# A minibinder against the DNA polymerase III chi subunit

The starting design is a helical minibinder of 65 residues, and the modeling finds no dependable way to seat it on its target, the chi subunit of DNA polymerase III. All structures here are computed, so every effect on binding is a prediction rather than a measurement.

Target sequence: MTEVLFYHLQRQPLEAVLPTLVEKSLERGWRVAIESPERERLAALDDHLWTYREESFLPHGTEADPDASSQPVVLTTSPDNPNDASVRFLVDGATLSVEAARYDRIVVLFDGNDDEALAEARGQWRVAREQGFDVTYWQQDERGRWQKKA

Starting binder: SKNEIILKRLELYKKYYPVDLEFYDKLLKKLENGEEITEEDVEKFIEKYPEDKKKYEAILQIVKR

The predicted pose of the binder on its target:
């Protein structure tokens, strides 16, 4: 059954949180797709995944790359799944698609300091529960640890 | 060390982006011989393969440190 995890970003920006969560998915042998509807934002994430660590990077491609289907992580602006990912990250207001049940996990990261993003995430929460998915909600404590709140 | 960091990146690049093998092998050979990777070494490949600029710029930043 598909798990849908809602990560309330409050203490750290997306760029600080996303690479760590993707690393954990890759460590488990999973392939990952990251969806953002904003092309400029996706380009900035692409650059960030090359450089966020000095000695390492996240191996990835974009949906336009000819080798996208062979990459463990793919960045996309559409609901497509070019690399047959089992985990999908929805960022920057990307929403659940009709294909949501095909994934083992969907991770929604949203800016909890942005009232519009928060309202949209609440709407996506209701949609995910209505569809019968296993839905959980996460926030960081004051030490930066992710805690399940619901 | 700088050379160790570059080596680790090149091995991962070779694993995940094998179409650029000629580039990786040239730099890996310099590292094997104990030579320093220079800015010019990397900039040649950015000029030759501008579509891969992000990947090579990450190495260039390590070289500049």

Each mutant is built on the best design so far, called the parent, and compared with it.

## Binder helices 1 and 4

Carrying K55R in helix 4, the binder forms a predicted interaction with the target that roughly matches the parent's. Neither version settles into a reliable position, so there are no contacts to compare. The swap is not kept.

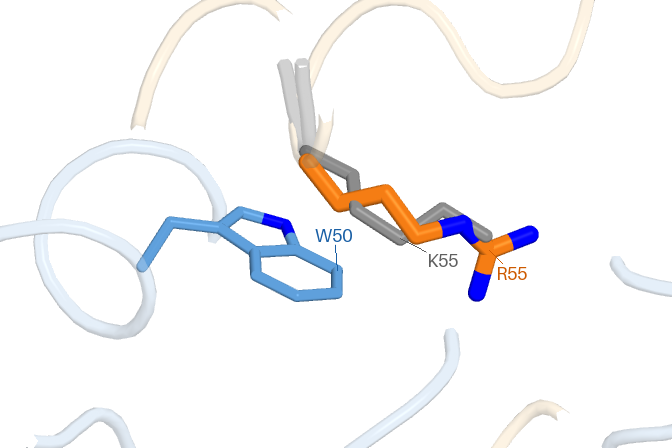
Close-up of K55R near target W50, with the old side chain in gray, the new one in orange and the target's residues in blue. Each close-up shows one of several predicted models, with close polar atoms joined by dashes; only those that persist from model to model count as bonds in the text.

With K8P/R9S in helix 1, the binder is predicted to hold the target more loosely. Its placement is uncertain both before and after. Proline tends to disrupt helices and may do so here, but its effect cannot be separated from the serine's. The starting design remains the parent.

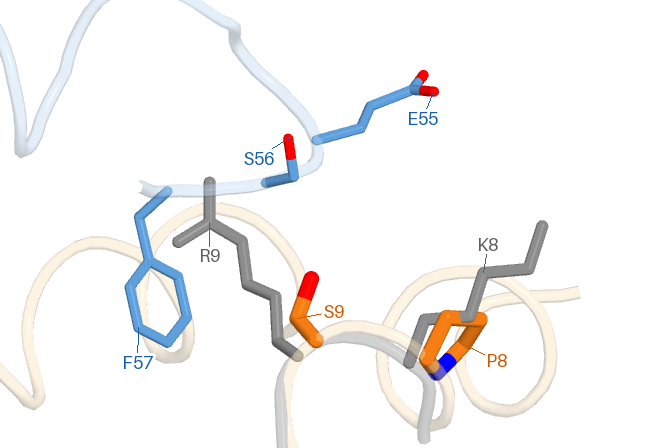
K8P/R9S near target E55, S56 and F57, with the old binder laid onto the new pose.

The Y13Q/Q61R variant is predicted to bind better. A defined arrangement now emerges: binder Q13 in helix 1 rests against target F57, while binder R61 in helix 4 just grazes target T51. Because the swaps arrive together, this mutant cannot divide the credit between them. It becomes the parent.

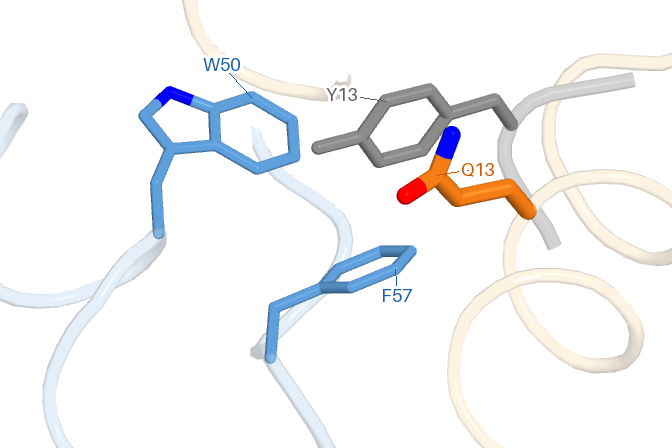
Y13Q beside target W50 and F57.

Carrying R9N in helix 1, the binder forms a stronger modeled interaction than the parent does. The arginine hydrogen-bonds to the backbone of target W50, R53, E54 and S56 and leans on target E55. The shorter asparagine instead bonds to the backbone of target E55.

Contacts shift elsewhere too. Binder L12 meets target P59, binder Y17 meets target H60, and binder R61 gains a hydrogen bond to the backbone of target W50. Binder I5 and K8 leave target E54 and E55, respectively, and binder R65 loses its salt bridge to target E54. The smaller side chain may let the whole binder seat better, leaving that stretch of backbone to its R61. N9 is carried forward.

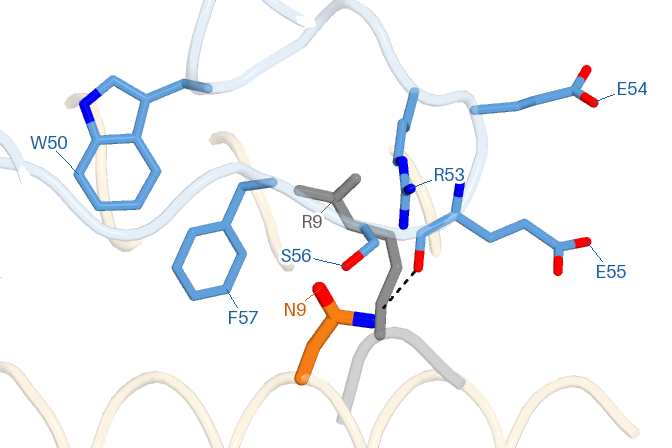
R9N with target W50 and the stretch from R53 to F57.

## The binder's tyrosine pair and positions outside the contact face

With Y16L/Y17L, predicted binding is far looser. In the parent, Y16 at the end of helix 1 lies against target P59 and P72 and makes a backbone hydrogen bond with target Q71. Binder Y17, in the following loop, nestles among target W50, F57, H60 and Q71 and hydrogen-bonds to the H60 backbone. With leucines, the binder has no reliable placement. They probably cannot cover this surface as the broad rings do, though the loss cannot be assigned to either alone. Both tyrosines stay.

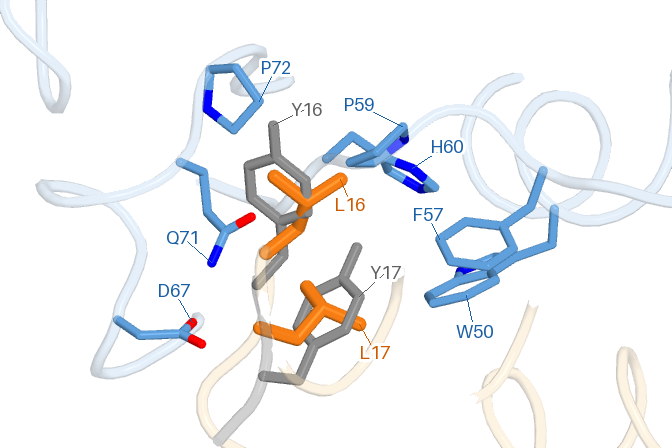
Y16L/Y17L laid onto the parent's pose, near target W50, F57, P59, H60, Q71 and P72.

The E40D/E57L variant is expected to bind far worse. Neither binder E40 in helix 3 nor binder E57 in helix 4 touches the target consistently, yet the mutant loses its defined position. The contacts do not explain this, and the pair is dropped.

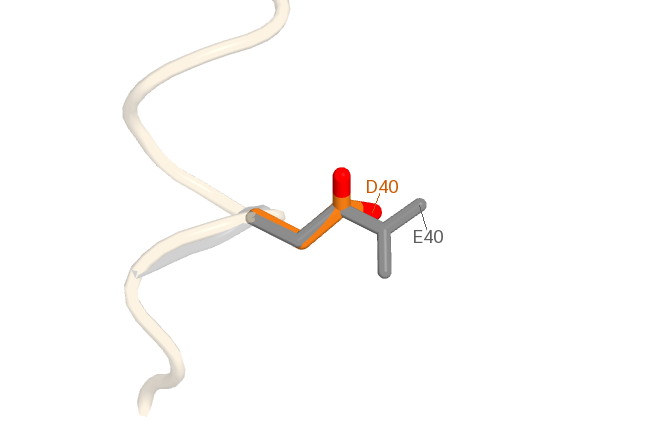
E40D laid onto the parent's pose, with no target residue close enough to draw.

## Around target W50 and the neighboring loops

Carrying R61Q, the binder forms a far weaker predicted interaction. The parent's R61 reaches from helix 4 to hydrogen-bond with the backbone of target W50, R53, E54 and S56, and also touches target T51. Restoring the original glutamine leaves no trustworthy docking arrangement. This isolates position 61 and shows that the current parent depends on the arginine, probably because its long reach and spread of hydrogen-bond donors suit the loop's backbone carbonyls. R61 stays.

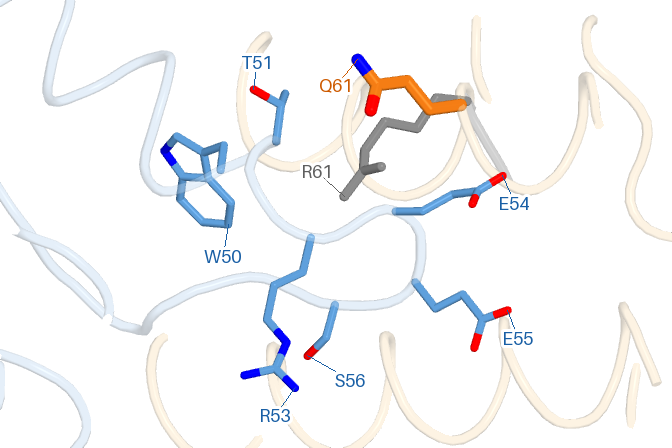
R61Q beside target W50, T51 and R53 through S56.

With Y16F alone, the modeled hold on the target is far looser. Binder Y16 sits against target P59 and P72 and has a backbone hydrogen bond with target Q71, whereas the phenylalanine mutant cannot be placed with confidence. Only the hydroxyl is removed, so an aromatic ring alone appears insufficient, although the contacts do not make the hydroxyl's role clear. The parent keeps its tyrosine.

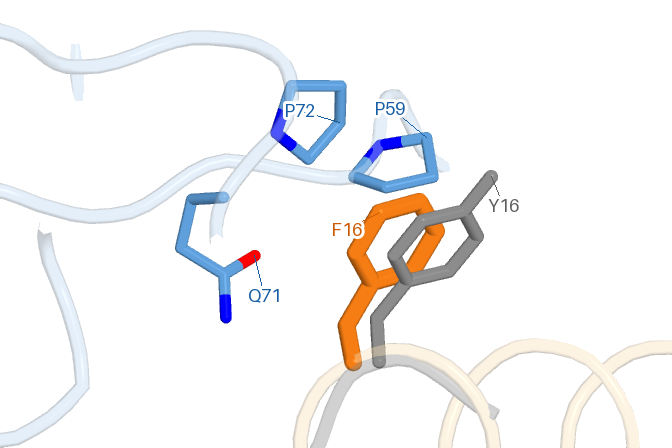
Y16F laid onto the parent's pose, beside target P59, Q71 and P72.

The K55L variant is computed to bind far worse. Binder K55 in helix 4 lies against target W50, and with leucine there the complex is no longer well defined. A long, flexible side chain with a charged tip may suit this spot. That would fit the neutral result for arginine, though that comparison involves poorly placed designs. The lysine is retained.

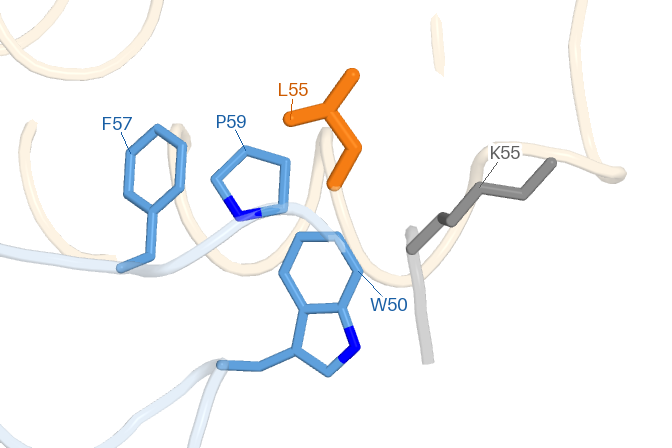
K55L near target W50, F57 and P59.

Carrying K54M, one position earlier in helix 4, the binder forms a stronger predicted interaction. The lysine touches target D46 and W50 and makes salt bridges with target D46 and D47. Methionine gives up those bridges and rests on target D47 and W50, while binder R61 trades its backbone hydrogen bond at target W50 for one at T51. Exposed salt bridges often contribute little, and a flexible nonpolar chain against the tryptophan ring may be worth more. This mutant becomes the parent.

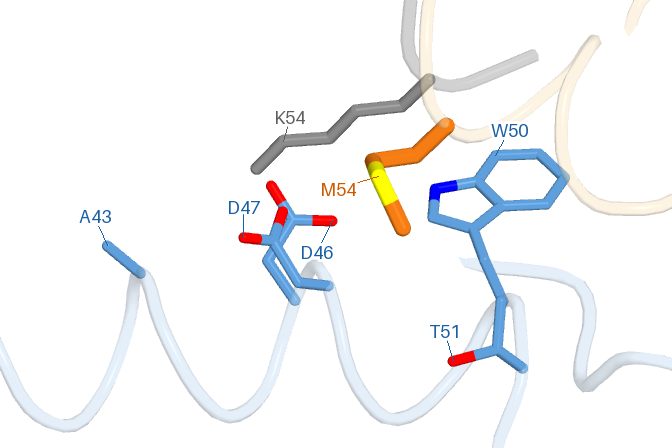
K54M among target A43, D46, D47, W50 and T51.

## Binder helix 2 and the surface around target F57

With D25E in helix 2, the binder is predicted to bind far more loosely. Neither acid makes a lasting target contact. Elsewhere, binder N9 loses its hydrogen bond to the backbone of target E55 and touches target F57, and binder R61 shifts its bond from target T51 back to W50. How so modest a swap away from the interface produces this is unclear. It is discarded.

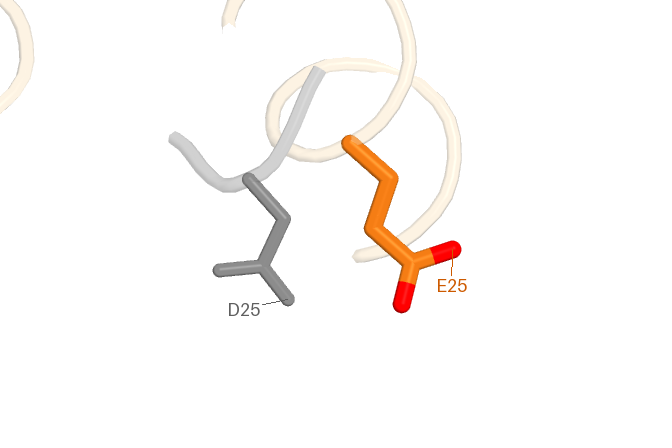
D25E, with no target residue near enough to be shown.

The L12E variant is predicted to bind far worse. Binder L12 in helix 1 covers target F57 and P59, and the glutamate mutant finds no dependable seat. Burying a charge against these nonpolar rings is the likely cost. The leucine stays.

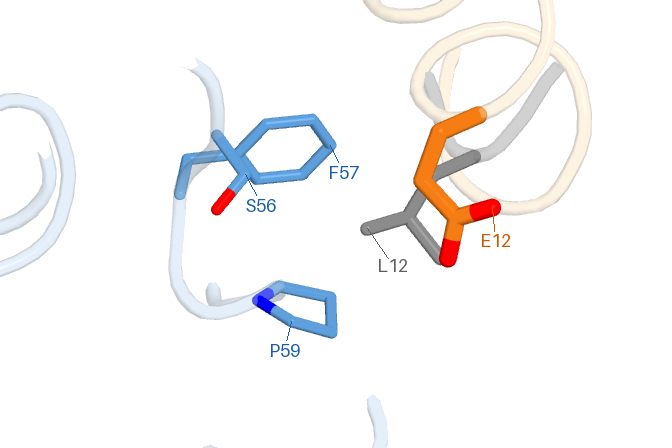
L12E beside target S56, F57 and P59.

Carrying Q13I in helix 1, the binder forms a stronger computed interaction than the parent does. Both side chains lie against target F57, but isoleucine plausibly offers the ring a better, compact nonpolar partner. Binder A58 now meets target S56, and binder Y17 picks up a contact with target Q71 that also appears in an earlier parent. Binder M54 leaves target D47, and binder R61 loses both its hydrogen bond and its packing at target T51. I13 is carried forward.

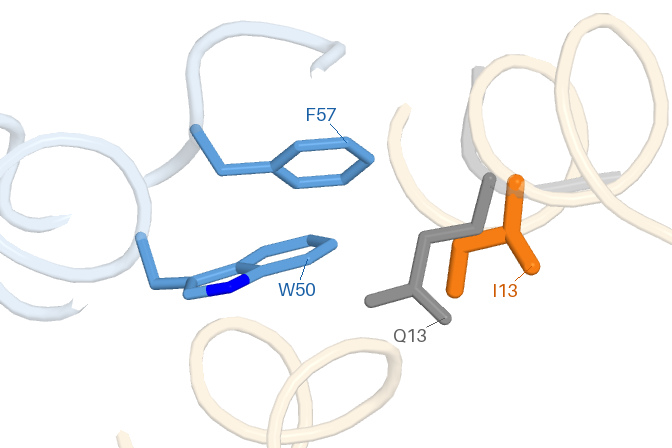
Q13I next to target W50 and F57.

With A58D in helix 4, expected binding is far looser. The alanine sits against target S56, while the aspartate mutant has no reliable position. There is probably too little room or water here for a larger, charged group. The parent is unchanged.

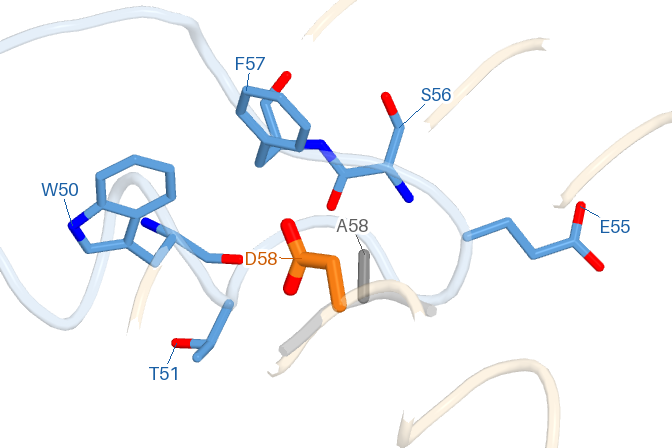
A58D laid onto the parent's pose, near target W50, T51, E55, S56 and F57.

## Target H60, W50 and E55

The Y17F/M54N variant is predicted to bind worse. In the binder's loop, F17 keeps the tyrosine's contacts with target W50, F57 and Q71 and adds P59, but neither touches target H60 nor bonds to its backbone. Binder N54 still meets target W50, with a shorter, more polar side chain than methionine. Either the missing hydroxyl or poorer cover of the tryptophan could be responsible. Neither swap is kept.

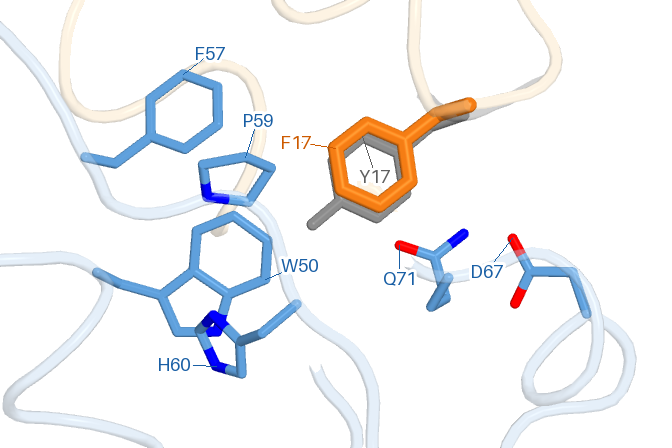
Y17F among target W50, F57, P59, H60, D67 and Q71.

Carrying I5Y in helix 1, the binder forms a weaker predicted interaction. Isoleucine rests against target E55, and tyrosine keeps that contact while adding a hydrogen bond to the same residue. The contacts do not account for the decline, a reminder that an added hydrogen bond need not be a net gain. The isoleucine stays.

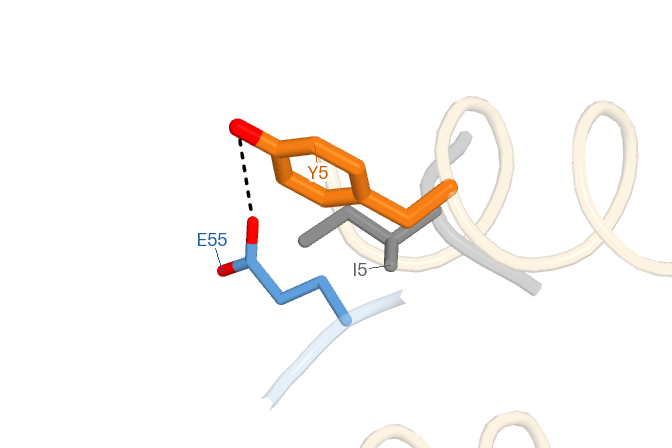
I5Y beside target E55.

## The whole interface

The best design carries R9N/Y13I/K54M/Q61R relative to the start, with position 13 passing through glutamine on the way. It is predicted to bind far better than the starting design, and its interface is modeled with confidence.

Final binder: SKNEIILKNLELIKKYYPVDLEFYDKLLKKLENGEEITEEDVEKFIEKYPEDKMKYEAILRIVKR

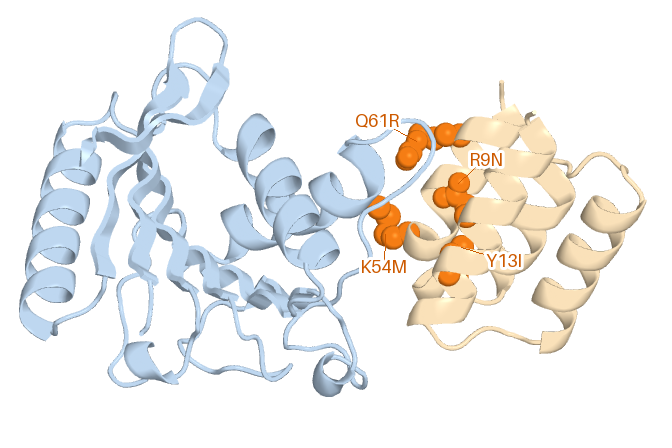
The final complex, with the target in pale blue, the binder in pale orange and the side chains that differ from the start as orange spheres.

The predictions favor a binder that covers target W50, F57 and P59 with nonpolar side chains, here L12, I13 and M54. They also favor tyrosines at binder positions 16 and 17, the first against target P59 and P72 and the second reaching the backbone of target H60. The case for the hydroxyl is direct at position 16 and only suggestive at 17.

Along the target loop from R53 to S56, the favored design bonds to the backbone through a long arginine at binder position 61 and a short asparagine at 9. Its small A58 fits against target S56, while its I5, I62 and R65 flank target E55, with R65 forming a salt bridge. Binder positions 62 and 65 remain untested.

The predictions argue against acidic side chains at binder positions 12 and 58, glutamine at 61, phenylalanine at 16, leucine at 55 and tyrosine at 5. They also discourage treating positions away from the target as free to change, since even D25E on the binder carries a large predicted cost.